# Shaping a nanobody against YbeY

The target is the endoribonuclease YbeY from Actinomycetota, a member of a bacterial enzyme family involved in ribosomal RNA maturation. The site spans several strands and their neighbouring helices and loops, where hydrophobic side chains lie among acidic ones.

Target sequence: MAKSNNTLNVVFVDEQKEPSTELTVRNEEIVGLATAVLDEEGLSDRLIEVNIYFVDEESIANLNAQHMDQIGPTDVLAFPLDDPKKSDNHDEFLLLGDVVICPKVADRQATNHSYEAEISLLLIHGILHLLGYDHAKEDERLIMEKRQQDILQEYGLDKK

Starting nanobody: EVQLVESGGGLVQPGGSLRLSCAASGFTISTARMAWFRQAPGKEREFVAESLGGDGALYGASVVGRFTMSRDDSKNTVYLQMNSLRAEDTAVYYCAARPRGRLRSEFDYWGQGTLVTVSS

The predicted pose of the binder on its target:
């Protein structure tokens, strides 16, 4: 059972027009993994909301073009808002930001592991981005990748 | 206490444009997730647009590239600019809000709706 404490509010919304019945991940699994990532990052005692969306290829391509100046669909985008490290008040409600995932792109990219593993990787990746990890610099990228692998192994999600 | 009032609907020809407004009272739109939905007669409600962090917005596949969501915090109002309208865009359009800090994923507040009819 994926259980969060009363301080973490993980919101999952599937906004796909016609979600595939074959490419399914339960809401409970998405919420549970996101909560686990925030807990592993030491945030389980914070009043935090994070929003997770599944969207169609056209929708994420529009976001990618307008917000990242890139053409075409991508697998995941992250839109950070509040930074927990910049708030001393643990009673303050923080909106961490949004993670937007395109399941159709994820399915195409899951060539060496399961669809579920790919979705898990993208979710972890997106949340770490909201927390300020940035893979544009080599040092930060290595730290982020190591953290992703550690979380996947702890929850048994690195299997092919 | 919380109210969302849509306006700007009407009759328009295919290829035309409309701008919908949603005036909010009883809360501040910057502290809420704001969205547009639509429902054609006899059909299920369809997602149209939703605000994201910063000034971003997520659009449904059927409207992306044609519709633009925006907001004016000083007027506590969100907008939906609808361009290149088609007959299939005919529906009642609803503004919805999910206040920040709720433990639910559903939109808690809904407007009464404004009718958009796209017809020759």
């Amino acid at each position: 059972m994926a259980k969060s404490n009363n301080t973490l509010n993980v919101v999952f919304v599937d906004e796909q027009k016609e979600p595939s019945t074959e490419l399914t991940v339960r809401n409970e699994e998405i919420v549970g993994l996101a909560t686990a990532v925030l807990d592993e990052e030491g945030l389980s005692d914070r009043l935090i909301e994070v929003n997770i969306y599944f969207v169609d290829e056209e929708s994420i391509a529009n976001l990618n073009a307008q917000h990242m100046d890139q053409i075409g669909p991508t697998d995941v985008l992250a839109f950070p808002l509040d930074d927990p490290k910049k708030s001393d008040n643990h009673d303050e409600f923080l909106l961490l930001g949004d993670v937007v995932i395109c399941p159709k792109v994820a399915d195409r990219q899951a060539t060496n592991h399961s669809y579920e593993a790919e979705i898990s990787l993208l979710l972890i990746h997106g949340i770490l981005h909201l927390l300020g990890y940035d893979h544009a610099k080599e040092d930060e990228r290595l730290i982020m990748e190591k953290r992703q692998q550690d979380i996947l192994q702890e929850y048994g999600l690195d299997k092919k | 206490e919380v109210q969302l009032v849509e306006s700007g609907g009407g009759l328009v020809q295919p290829g035309g444009s409309l701008r919908l407004s949603c005036a909010a009272s009883g809360f501040t739109i910057s502290t809420a997730r704001m969205a547009w939905f639509r429902q054609a007669p006899g059909k299920e409600r369809e997602f149209v647009a939703e605000s994201l962090g910063g000034d971003g917005a997520l659009y449904g596949a059927s409207v992306v590239g044609r519709f633009t969501m925006s907001r004016d915090d000083s007027k506590n109002t969100v907008y939906l600019q609808m361009n290149s309208l088609r007959a299939e865009d005919t529906a009642v359009y609803y503004c919805a809000a999910r206040p920040r800090g709720r433990l639910r994923s559903e939109f808690d507040y809904w407007g009464q709706g404004t009718l958009v009819t796209v017809s020759s």

All structures and binding changes here come from computation, not lab measurement. Residues are numbered sequentially along each chain, not by an antibody scheme. Each step mutates the parent, meaning the best design so far.

## CDR2 and the central strands

Step 1 is L58→F in CDR2, and the model suggests that it leaves affinity lower than before. The leucine rests against target E15, Y53 and V55, whereas the phenylalanine variant cannot be placed reliably on the target. The ring may be too bulky for this spot.

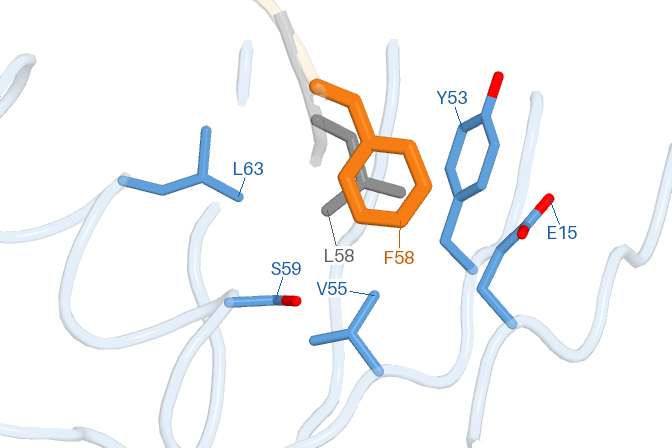
L58→F beside target E15, Y53 and V55, with the old side chain gray, the new one orange and the target's residues blue. Only one of the repeated predictions is pictured each time, with dashes for its possible hydrogen bonds; some don't hold up in repeat predictions, and the text doesn't count them.

Step 2 is Y59→T, next door. Its predicted effect on affinity is beneficial. Both residues make a backbone hydrogen bond to target S59. Elsewhere, target E49 gains a salt bridge with binder R98 and loses a backbone hydrogen bond with binder G101. The local contacts do not explain the gain, but T59 carries forward.

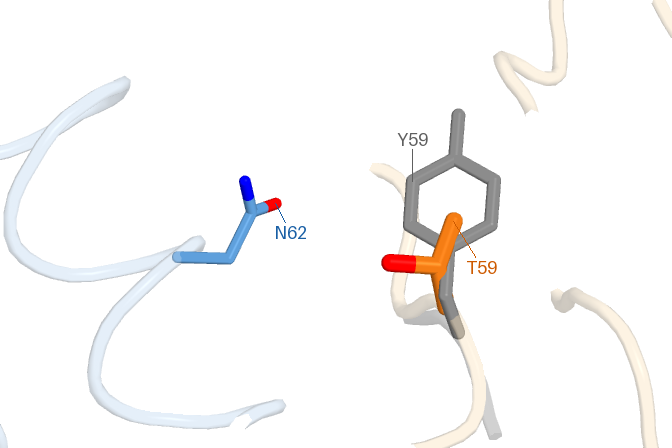
Y59→T beside target N62.

In step 3, the L52→K variant's predicted affinity falls sharply. This CDR2 leucine nestles among target Y53, L63, F79 and D98, and with lysine no convincing complex emerges. Despite the nearby aspartate, a charge probably sits poorly in such hydrophobic surroundings.

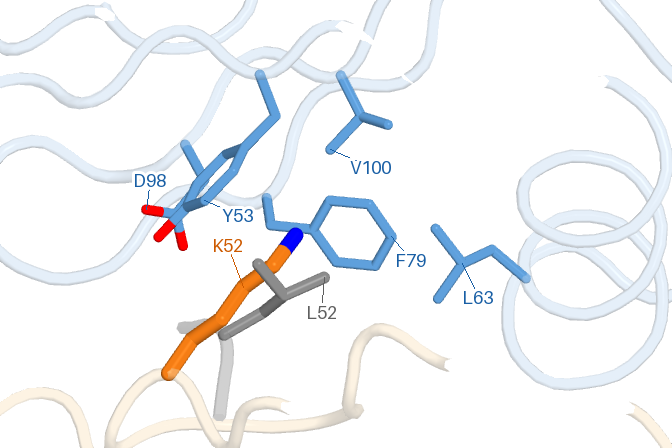
L52→K laid onto the parent's pose, with target Y53, L63, F79 and D98.

## CDR1 and the target's aspartate

Step 4 is R33→L in CDR1, which I read as a predicted loss for binding. The arginine forms a salt bridge with target D98 and a hydrogen bond to target Y53, while leucine only grazes target N51 and Y53. Binder R100 also loses its salt bridge with target D82, although binder G101 regains its bond to target E49. The position seems to need arginine's reach and charge, and R33 stays.

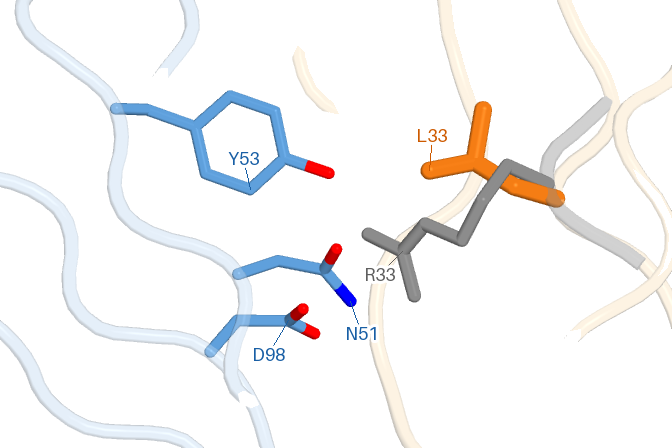
R33→L with target N51, Y53 and D98.

## Across CDR2 and CDR3

Step 5 pairs L52→I in CDR2 with L103→R in CDR3, and together they increase the binder's computed affinity. Isoleucine keeps contact with target Y53, F79 and D98 and trades L63 for V100. Where binder L103 only brushes target N9, arginine lies against target N6 and hydrogen-bonds to the backbone of N6 and L8. Binder G101 also recovers its bond to target E49. Either mutation could be responsible, and both join the parent.

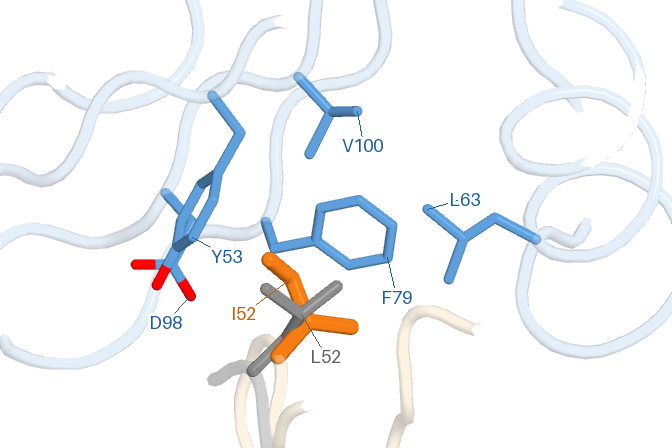
L52→I among target Y53, L63, F79, D98 and V100.

Step 6 combines G53→N, G54→S and G56→D in CDR2 with R103→H. The model suggests that affinity ends up lower. Binder position 53 exchanges its backbone hydrogen bond to target D98 for a faint touch on F79, and position 54 loses its slight contact with target L81. Histidine gives up the arginine's backbone bonds and merely skims target N9, while binder I52 and L58 lose target V100 and L63, respectively. The new aspartate does hydrogen-bond to target H67, which glycine hardly reaches, but this apparently cannot cover the losses.

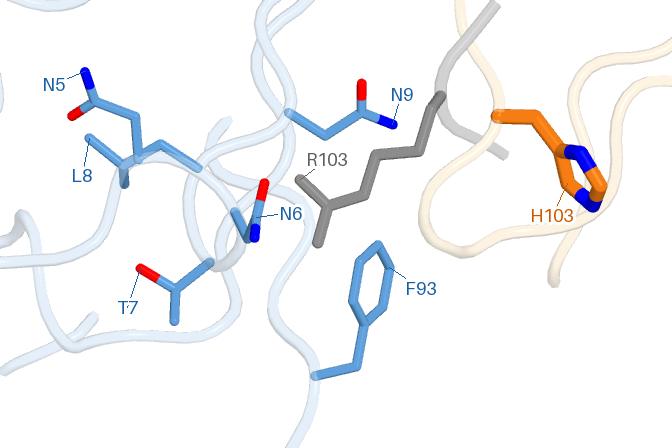
R103→H near target N6, L8 and N9.

Step 7 brings I52→M together with R100→K, G101→M and S105→L in CDR3. The expected effect on affinity is strongly detrimental. In the parent, I52 sits on the central hydrophobic patch, R100 pairs with target D82 and leans on target F93 and L95, G101 bonds to target E49, and S105 lightly meets target V11, F12 and V13. The variant has no dependable modelled arrangement, and no single mutation can be blamed.

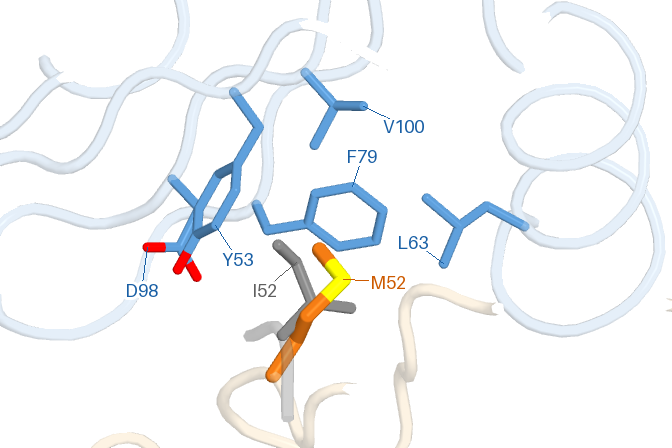
I52→M laid onto the parent's pose, with target Y53, F79, D98 and V100.

Step 8 introduces G56→I, L58→I, G101→R and S105→P, and this variant's predicted affinity rises. Binder I56 packs against target H67 and F79, where glycine offers almost nothing. Binder I58 contacts target Y53 and V55, in place of leucine's E15, V55 and L63. In CDR3, R101 keeps the backbone bond to target E49 and adds contact with target F93, while P105 settles onto target V13.

The surroundings shift too. Binder R33 and R100 both gain salt bridges with target E49, and binder E50 packs against target E15. Meanwhile, R100 leaves target D82 and F93, and binder I52 leaves target V100. Fuller packing and rearranged charge pairs plausibly explain the gain, though no mutation is isolated. All four carry forward.

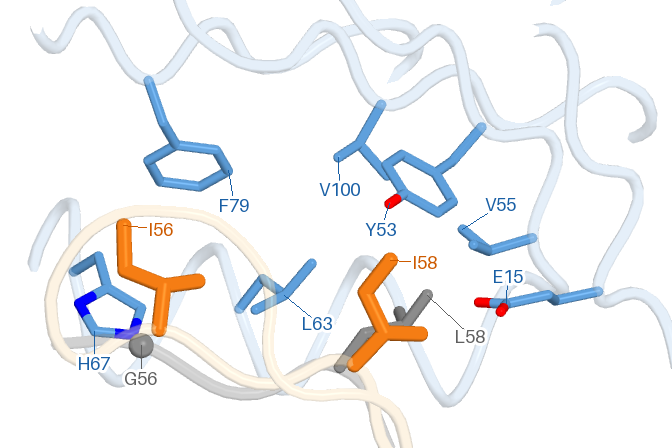
L58→I and G56→I with target Y53, V55, H67 and F79.

## Charged residues around the target's tyrosine

Step 9 makes R33→F, E50→F, I58→N and R100→L. The way I see the prediction, this is a heavy loss for binding. The mutations remove R33's salt bridges with target E49 and D98, R100's bridge with target E49, and the hydrogen bond from E50, in CDR2, to target Y53. They also put a polar group where I58 meets target Y53 and V55. The model finds no trustworthy fit, perhaps because so many anchors go at once.

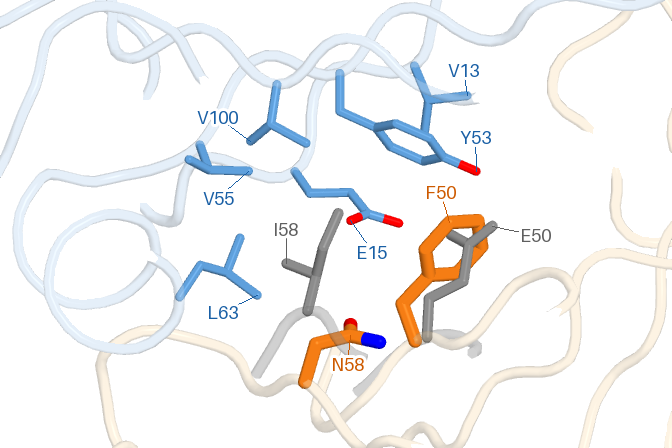
I58→N and E50→F laid onto the parent's pose, with target E15, Y53 and V55.

In step 10, E50→R and P105→I greatly decrease the binder's modelled affinity. Binder E50 sits near a like charge, target E15, and arginine turns that into a salt bridge. However, the hydrogen bond to target Y53 disappears, and isoleucine fails to keep proline's hold on target V13. Target E49 also loses its bonds to binder R33, R100 and R101, gaining a bridge to R98 instead. An attractive new charge pair can evidently come with a poorer interface overall, though either mutation may be the cause.

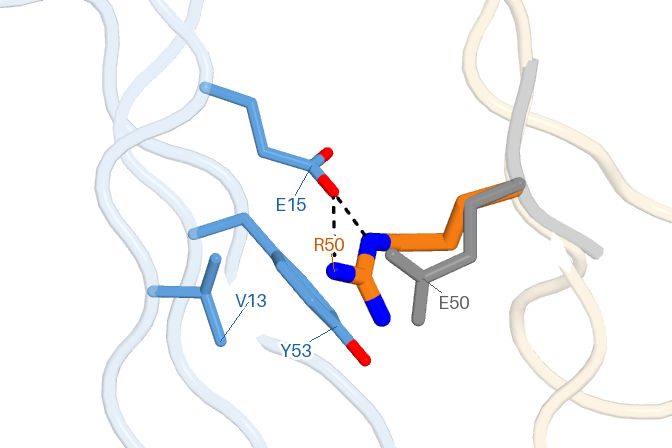
E50→R with target V13, E15 and Y53.

## The CDR2 glycines and the CDR3 flank

Step 11 is G54→R, and the model suggests that affinity stays about where it was. Glycine only grazes target L81, and arginine finds no lasting partner, so this side chain probably contributes little. The parent keeps G54.

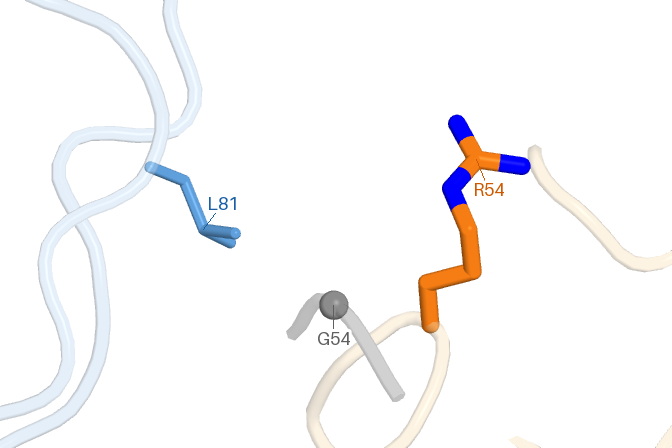
G54→R near target L81.

Step 12 is P105→Y, and its predicted effect on affinity is detrimental. Tyrosine rests on target V13 as proline does, but binder R33 loses its bridge to target E49. Proline's rigidity may help hold CDR3 in a favorable shape.

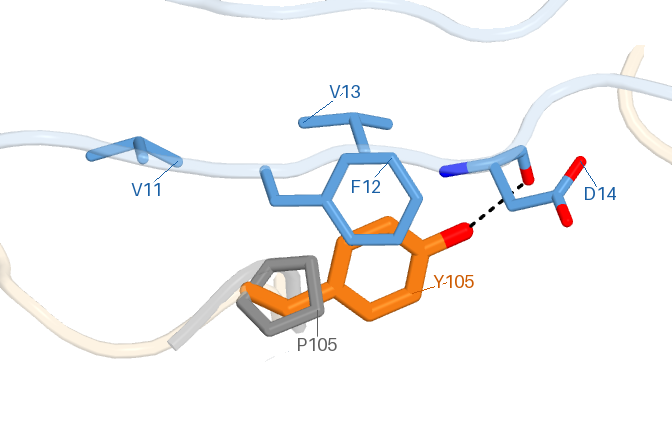
P105→Y beside target V11, F12, V13 and D14.

In step 13, the R100→F variant's computed affinity is roughly maintained. A salt bridge with target E49 gives way to packing against target E49, F93 and L95. Elsewhere, binder R33 swaps its E49 bridge for a hydrogen bond to target Y53, and binder G53 loses its bond to target D98, while binder I52 and R103 pick up target F79 and N6, respectively. The trades appear to cancel, and R100 stays.

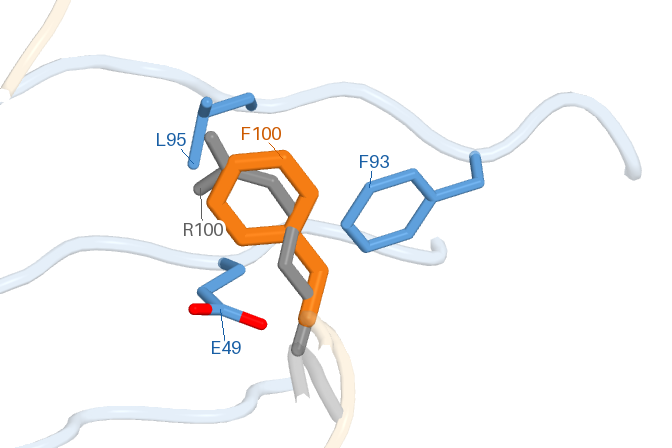
R100→F with target E49, F93 and L95.

Step 14 is G53→Y in the binder, and I read the prediction as a loss for binding. The new ring lies against target L81 and L95, but the backbone hydrogen bond to target D98 goes, as does binder R33's bridge to target E49. Glycine may allow a backbone shape that larger residues resist, which would also fit the earlier asparagine variant.

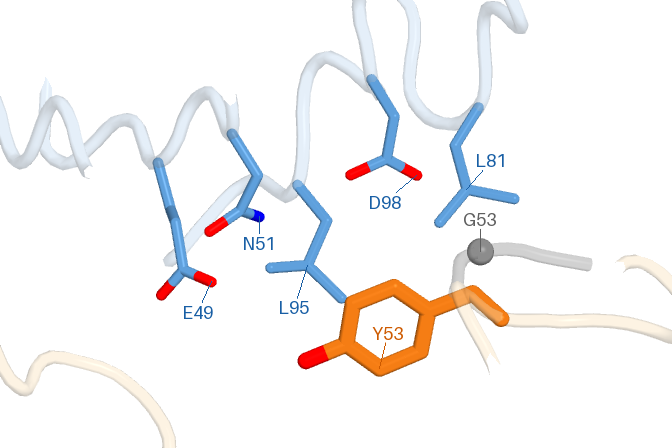
Binder G53→Y with target L81, L95 and D98.

In step 15, combining G54→R and R100→F does not appreciably alter the binder's expected affinity. Like glycine, R54 only brushes target L81. F100 again replaces a salt bridge with packing against target E49, F93 and L95, while binder I52 gains target F79 and binder R33 loses its E49 bridge. The parent stands.

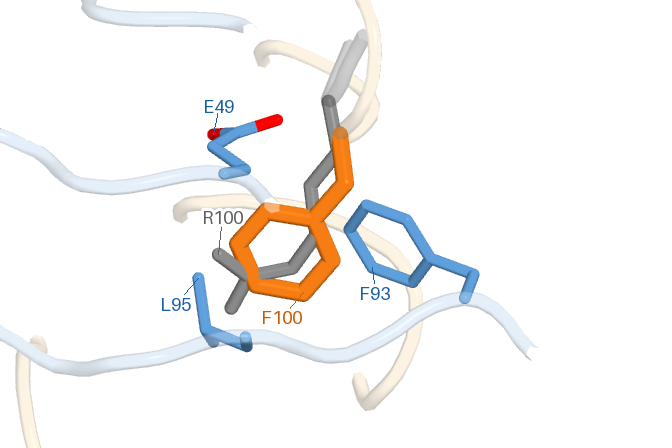
R100→F beside target E49, F93 and L95.

## The whole interface

The best design is the one from step 8, predicted to bind far better than the start. It carries L52→I, G56→I, L58→I, Y59→T, G101→R, L103→R and S105→P.

Final nanobody: EVQLVESGGGLVQPGGSLRLSCAASGFTISTARMAWFRQAPGKEREFVAESIGGDIAITGASVVGRFTMSRDDSKNTVYLQMNSLRAEDTAVYYCAARPRRRRRPEFDYWGQGTLVTVSS

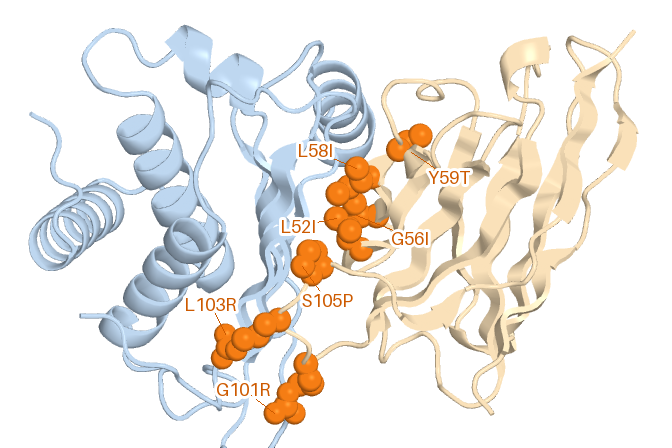
The final complex, with the target pale blue, the binder pale orange and side chains that differ from the start as orange spheres.

The predictions favor aliphatic side chains at binder positions 52, 56 and 58, covering target Y53, V55, H67 and F79. Around that patch, they favor binder R33 against target E49 and D98, glycine at 53, threonine at 59 and proline at 105. Binder E50, R101 and R103 supply hydrogen bonds in the best design, though none is tested alone. Position 100 accepts either arginine's charge or phenylalanine's packing, and position 54 takes glycine or arginine about equally well.

The predictions argue against lysine at binder position 52, leucine at 33, and aromatic rings at 53, 58 or 105. They also counsel caution about reversing the charge of binder E50, however inviting the neighbouring target E15 looks.